# Swap by swap: a nanobody against a DUF1905 protein

Our starting design was a nanobody of 116 residues, modelled against the strands and neighbouring loops of a DUF1905 domain-containing protein from Actinomycetes.

The target: MLIKFAAELWVWDARKSETWTFVTLPEDASEEIHELSEGLRRGFGSLRVRATIGTSKWTTSIFPGNGGKAYALPVKRAIRTAQSLDVGDVATVTVELIDI

The starting binder: QVQLQESGGGLVQPGGSLRLSCAASGDTFGIIGVGWYRQSPGKQRELVATIGLLGATDHVYSVKGRFTISRENAKNAWYLQMNSLKPEDTGVYYCHAELLDGGSSWGQGTQVTVSS

Structure prediction before any mutation:
């Protein structure tokens, strides 16, 4: 399953001394992923994905928010630097579920 | 190297309440989820409740409505609020952290005893 979307980078108000930057998948895509992945989720509901932004490709996990209606993809600093992205910018993102 | 330390266990009467805490220290970046497990005498360690990176929770049926897992991001701490305690809730309670890189860490456990 492959999803292409545009999303704004936002900052997780993270645990002490920890900051995560995310993009949120569209609600309709998030609901479809949640239904199709029932029984396959790991990391307390996470799913393995291959992500692409511009020329950057990497493997990571997406995490369920809002009861599975708002999966979030972490965008680590190396990717943000390579693609010249800051918090509040809109990125075009492709997400491919690895085990579905 | 993530270290987990549980606290808040003790002796309580049936119907009582306890709040367990799990504090993480060390390399806590990359914790993607925390679960509370319990082990009763003579039984295998069993899952009680989980909370994911973004706050999605799940509770096993036997504790649903009585126990609530939560977290305090600013303190790198997770909690299990246990209400309406029953003798069958007696056991050692462990917190368990899963990491983005595939590793995990366990706390040392805290004893909960529910007895009249």
């Amino acid at each position: 399953m492959l999803i292409k979307f545009a999303a704004e980078l936002w900052v997780w108000d993270a645990r002490k001394s920890e900051t995560w930057t995310f993009v949120t998948l569209p609600e309709d895509a998030s609901e479809e992923i949640h239904e199709l992945s029932e029984g396959l989720r790991r990391g307390f509901g996470s799913l393995r994905v291959r992500a692409t932004i511009g020329t950057s490709k990497w493997t990571t996990s997406i995490f369920p928010g809002n009861g599975g209606k708002a999966y979030a993809l972490p965008v680590k600093r190396a990717i943000r630097t390579a693609q010249s992205l800051d918090v509040g910018d809109v990125a075009t993102v492709t997400v491919e579920l690895i085990d579905i | 190297q993530v270290q987990l330390q549980e606290s808040g266990g003790g002796l309580v009467q049936p119907g009582g309440s306890l709040r367990l805490s799990c504090a993480a220290s060390g390399d806590t970046f990359g914790i993607i989820g925390v679960g509370w497990y319990r082990q009763s005498p003579g039984k295998q360690r069993e899952l009680v409740a989980t909370i994911g990176l973004l706050g999605a929770t799940d509770h096993v049926y036997s504790v649903k409505g009585r126990f609530t897992i939560s977290r305090e991001n600013a303190k790198n701490a997770w909690y299990l609020q246990m209400n309406s305690l029953k003798p069958e809730d007696t056991g050692v309670y462990y917190c368990h952290a899963e990491l983005l890189d595939g590793g995990s860490s366990w706390g040392q456990g805290t004893q909960v005893t529910v007895s009249s």

Numbering runs sequentially along each chain, without an antibody scheme. From the binder's CDR2 loop, L53 and L54 rested on an aromatic patch formed by target W12, W20, F22 and F63. CDR1 reached target R15, E18 and F63. In CDR3, E98 made a salt bridge with target R42, and L100 lay against target W20.

Every structure and effect here came from prediction, and none was measured.

## T28G + I32D + L53M + A56L

Let's begin with four swaps. Binder T28 grazed target R15 and E18, I32 touched F63, L53 sat on the aromatic patch, and A56 met P64. The variant's predicted binding paralleled that of the starting design, which was kept.

D32 gained salt bridges with target R42 and R48 and hydrogen bonds to S46 and S61. But M53 lost target W12, and CDR1 lost backbone hydrogen bonds, so gains and losses may have cancelled.

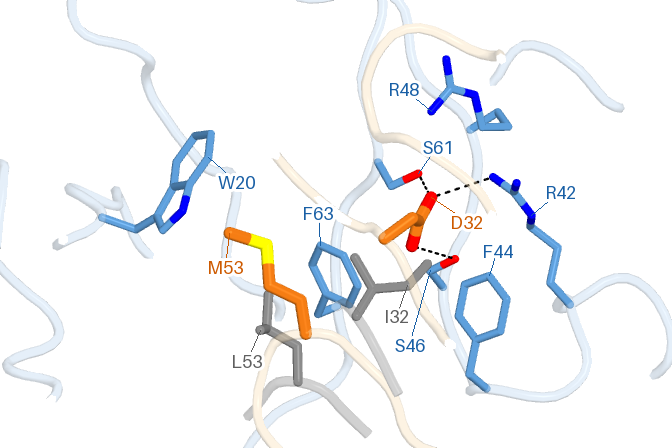
I32D and L53M near target W20, R42, R48 and F63, with old side chains gray, new ones orange and target residues blue. The close-ups each come from a single predicted structure, whose polar contacts are dashed; some don't hold up in repeat predictions, and the text doesn't count them.

## I31N + G33S + V34L + G52F

Binder I31 made a backbone hydrogen bond to target R15, while G33, V34 and G52 each skimmed target F44. With these swaps in the binder, predicted affinity fell. No reliable pose emerged, so we cannot say which swap was responsible.

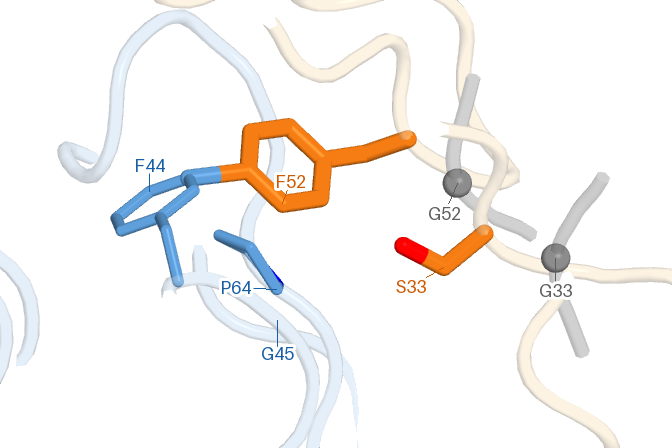
G52F and G33S beside target F44, G45 and P64.

## I32V

This swap trimmed one carbon from binder I32, which leaned on target F63. By the model's reckoning, the variant was about as good a binder as the start, and it was set aside. Valine still reached F63, which suggests the extra carbon mattered little.

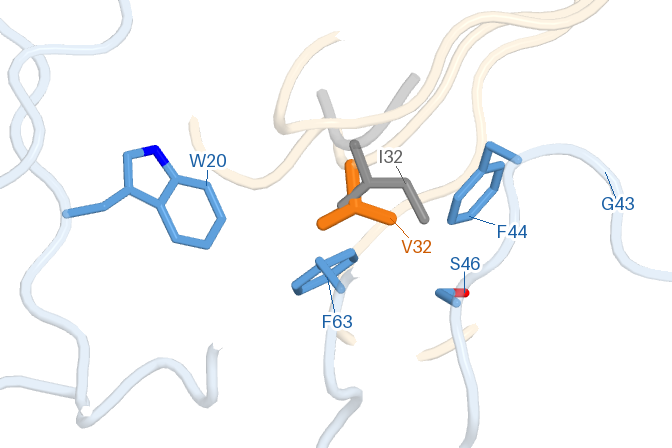
I32V among target W20, F44 and F63.

## G52N

Binder G52, with no side chain, only brushed target F44. In predicted binding, the G52N variant outperformed the start, becoming the best design so far.

The asparagine settled against target F44 and F63 and hydrogen-bonded to the backbone of P64, while binder I32 picked up target W20 and F44. That closer fit apparently outweighed the backbone hydrogen bonds lost from CDR1.

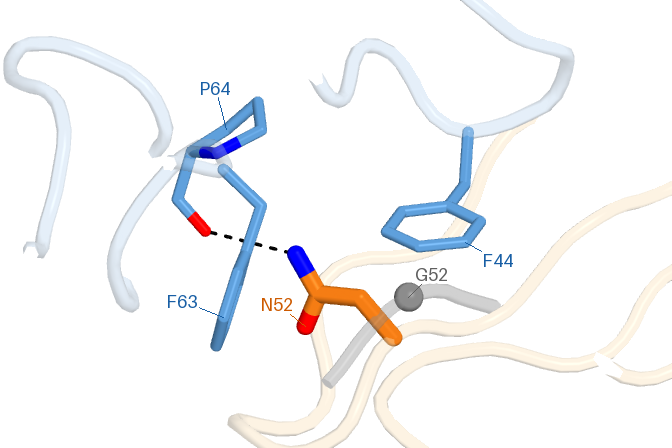
G52N with target F44, F63 and P64.

## G102E

With N52 carried forward, we turn to CDR3, where G102 made a backbone hydrogen bond to target R42. When G102E went in, computed affinity held, and the swap was not kept.

The glutamate formed a salt bridge with target R48, while binder L53 lost target W12. Charges must shed some water to pair up, which may also have limited the gain.

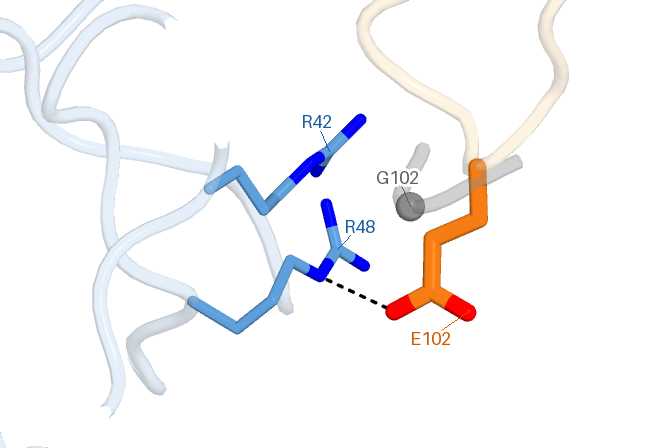
G102E alongside target R42 and R48.

## D101E

Next door, D101E lengthened an acidic side chain that scarcely reached target R48. The model rated this variant level with the best design so far, which stayed. E101 paired with target K76, but again a new salt bridge seemed to add little.

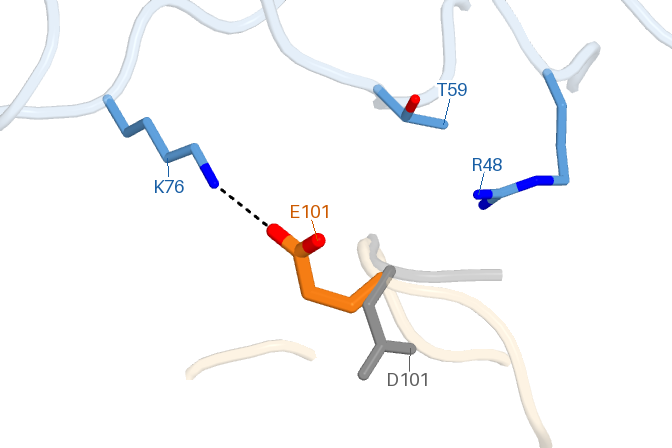
D101E near target R48, T59 and K76.

## L54E + G103L

Binder L54 nestled among target W10, W12, F22, F63 and G65, while G103 grazed target R42. The variant's predicted binding fell far short of the best design so far.

Its placement was uncertain. Putting a charge among aromatic rings is the likeliest cause, although G103L could have contributed.

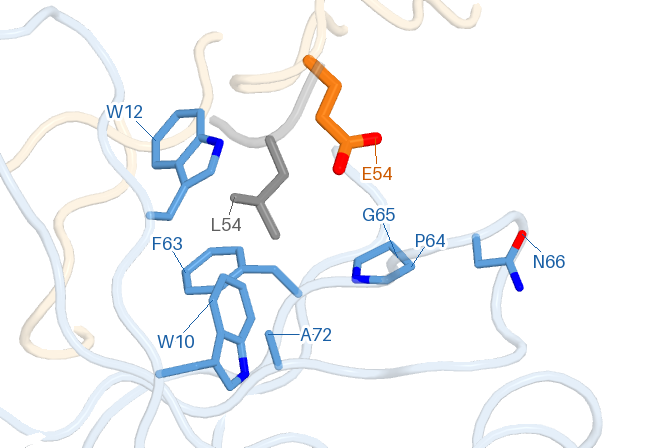
L54E amid target W10, W12, F63 and G65.

## N52Y + A56G

Binder N52 touched target F44 and F63 and bonded to the P64 backbone; A56 lightly met target P64 and G65. With this pair swapped in, expected affinity dropped.

The model settled on no dependable pose. Losing the asparagine's hydrogen bond, or loosening CDR2 with a glycine, might explain the drop.

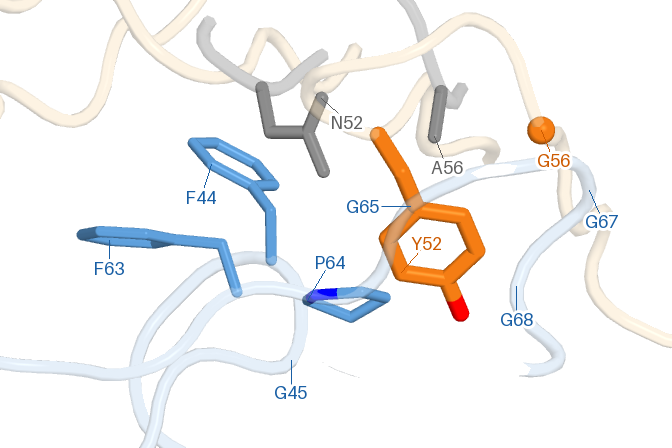
N52Y and A56G near target F44, F63, P64 and G65.

## T28P + N52D + L53I + E98Y

Binder T28 skimmed target E18, N52 held F44, F63 and P64, and L53 lay on W12, W20 and F63. Binder E98 touched target R42 and F44 and hydrogen-bonded to S46. By the model's reckoning, the variant was a far weaker binder than the best design so far.

Without a trustworthy pose we cannot assign blame, though disturbing three well-connected positions together was plausibly too much.

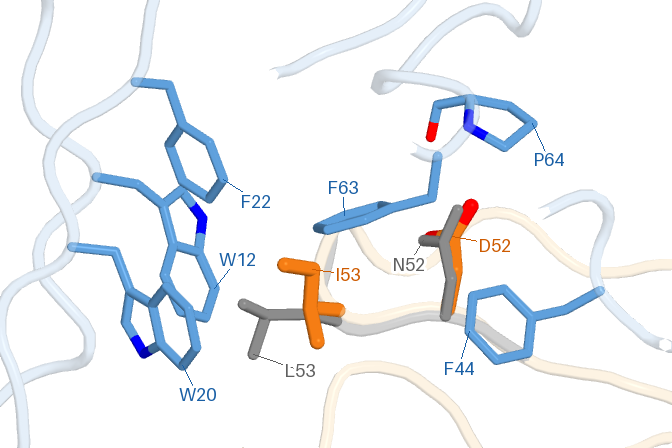
L53I and N52D, laid onto the earlier design's pose, with target W12, W20, F44 and F63.

## F29W + L53R

Binder F29 rested against target E18, and L53 against W12, W20 and F63. The variant's modelled binding matched the best design so far, without replacing it.

W29 added target W20, and binder R71 formed a salt bridge with target E18. R53 kept the leucine's aromatic partners, probably because arginine's long stem and flat, positive tip can both lie against rings.

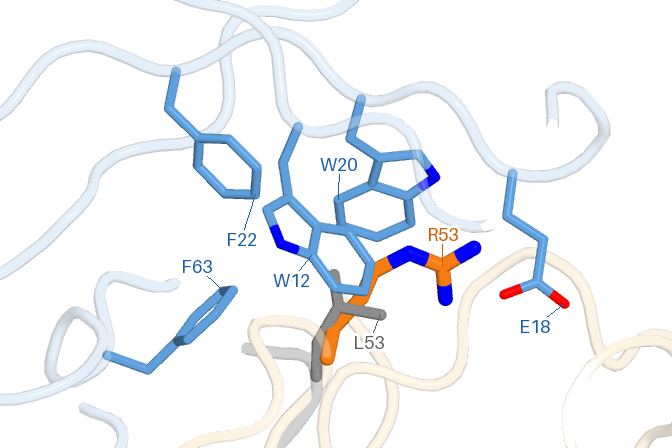
L53R with target W12, E18, W20 and F63.

## F29R + G33F

Here F29, the neighbour of target E18, changed together with binder G33, which brushed target F44. With both swaps in, predicted affinity stayed about level, and neither was retained.

F33 pressed against target F44 and G45, but binder I32, N52 and E98 all lost F44, and R29 hardly reached target E18. The new ring seems to have traded one set of contacts for another.

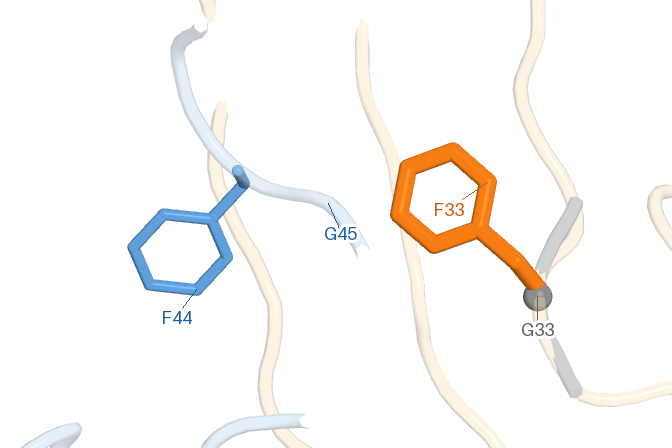
G33F beside target F44 and G45.

## L53Y + D101R

Binder L53 sat on the aromatic patch, and D101 just reached target R48. The model judged this variant a much weaker binder than the best design so far.

It could not be placed reliably. A rigid tyrosine may fit poorly where flexible side chains were tolerated, or R101 may have been repelled by target R48 and K76.

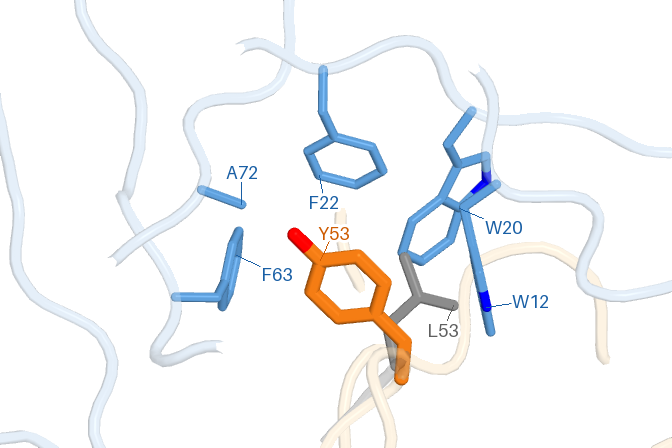
L53Y among target W12, W20, F22 and F63.

## L100F

Binder L100 lay against target W20 and made a backbone hydrogen bond to R48. In predicted binding, the L100F variant underperformed the best design so far.

The ring touched target W20, P74 and K76, but the hydrogen bond disappeared, and binder E98 lost its packing against target R42. Accommodating the ring probably shifted CDR3.

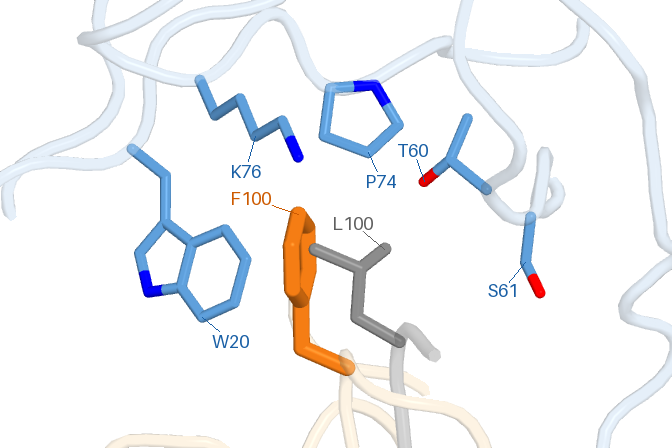
L100F near target W20, P74 and K76.

## F29S + G33T + L53Y + L54G

Binder F29 touched target E18, G33 grazed F44, and the two leucines covered the aromatic patch. When these four swaps went in, computed affinity fell steeply.

No convincing pose remained. Removing the side chain at 54 while enlarging the one at 53 likely spoiled the fit to the patch, though neither swap was tested alone.

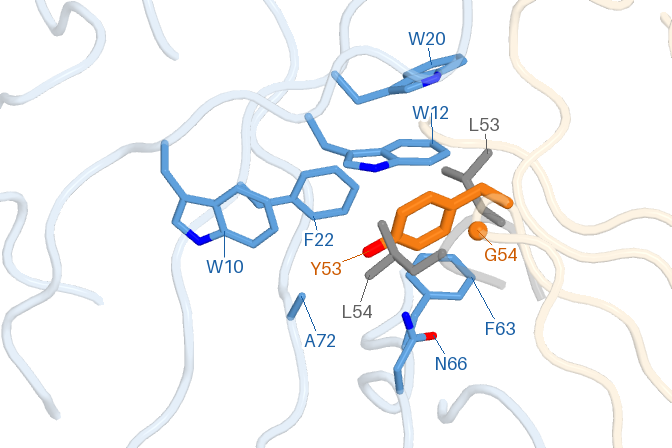
L53Y and L54G with target W10, W12, W20, F22 and F63.

## F29D + N52W

Binder F29 leaned on target E18, while N52 touched F44 and F63 and hydrogen-bonded to the P64 backbone. By the model's reckoning, this variant was a far stronger binder than the best design so far, and took its place.

W52 spread across target F44, G45, S46, F63 and P64, and binder Y37 and L47 now reached F44 too. D29 sat near the like charge of target E18, which would normally be unfavorable. The tryptophan's broad surface is therefore a plausible explanation, but the swaps were never separated. Notice that phenylalanine and tyrosine at 52, each accompanied by other swaps, gave no hint of this.

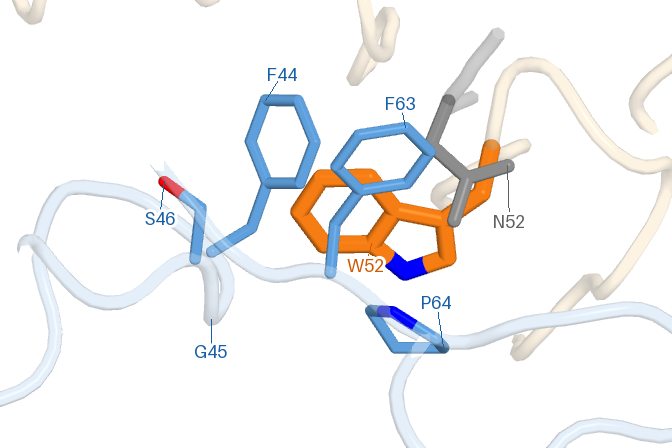
N52W against target F44, G45, S46, F63 and P64.

## D29V + G35Y + L99F + G102E

In the design now carrying W52, binder D29 faced target E18, G35 skimmed F44, L99 grazed R42 and S61, and G102 made a backbone hydrogen bond to R42. The variant's predicted binding surpassed the best design so far, and all four swaps were kept.

V29 touched target E18 without a competing charge, and binder G30 regained its backbone hydrogen bond there. E102 formed a salt bridge with target R48. Y35 made only glancing contact and F99 nothing lasting, while binder T50 lost target F44 and E98 lost G43. Relief of repulsion may have helped, but no swap can take the credit; remember that G102E alone had made little difference earlier.

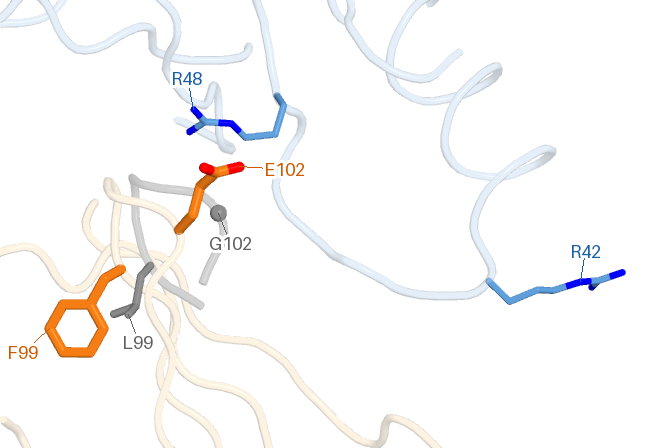
G102E and L99F with target R42 and R48.

## F29V + G35Y + G52W + L99F + G102E

That variant was the best overall, with five swaps from the start, a confidently modelled interface and far better predicted binding.

The final binder: QVQLQESGGGLVQPGGSLRLSCAASGDTVGIIGVYWYRQSPGKQRELVATIWLLGATDHVYSVKGRFTISRENAKNAWYLQMNSLKPEDTGVYYCHAEFLDEGSSWGQGTQVTVSS

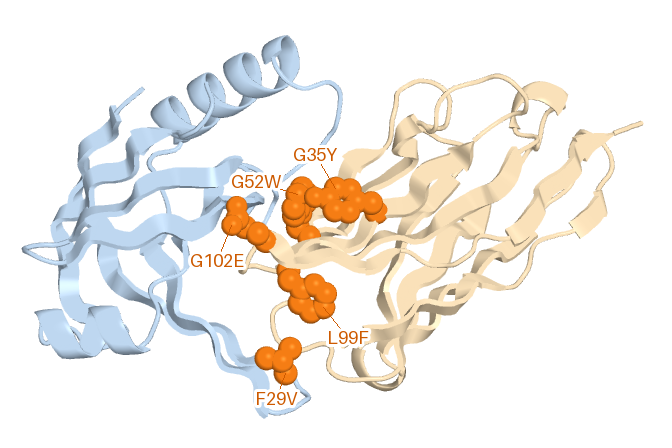
The final complex, with the target pale blue, the binder pale orange and side chains that differ from the start as orange spheres.

So what did this target want? The predictions favored a hydrophobic CDR2, with tryptophan at 52 spanning target G45, S46, F63 and P64, and leucines at 53 and 54 on the aromatic patch. Variants with flexible methionine or arginine at 53 held level, and either isoleucine or valine served at 32, beside target F63.

Around that core, they favored leucine at 100, with its backbone bonded to target R48. The best design also had an uncharged residue at 29 beside target E18, and glutamates at 98 and 102 meeting target S46 and R48, though added salt bridges alone brought no predicted gain.

The predictions argued against phenylalanine at 100. Less certainly, because these swaps came with others, they argued against tyrosine or isoleucine at 53, glutamate or glycine at 54, and a positive charge at 101.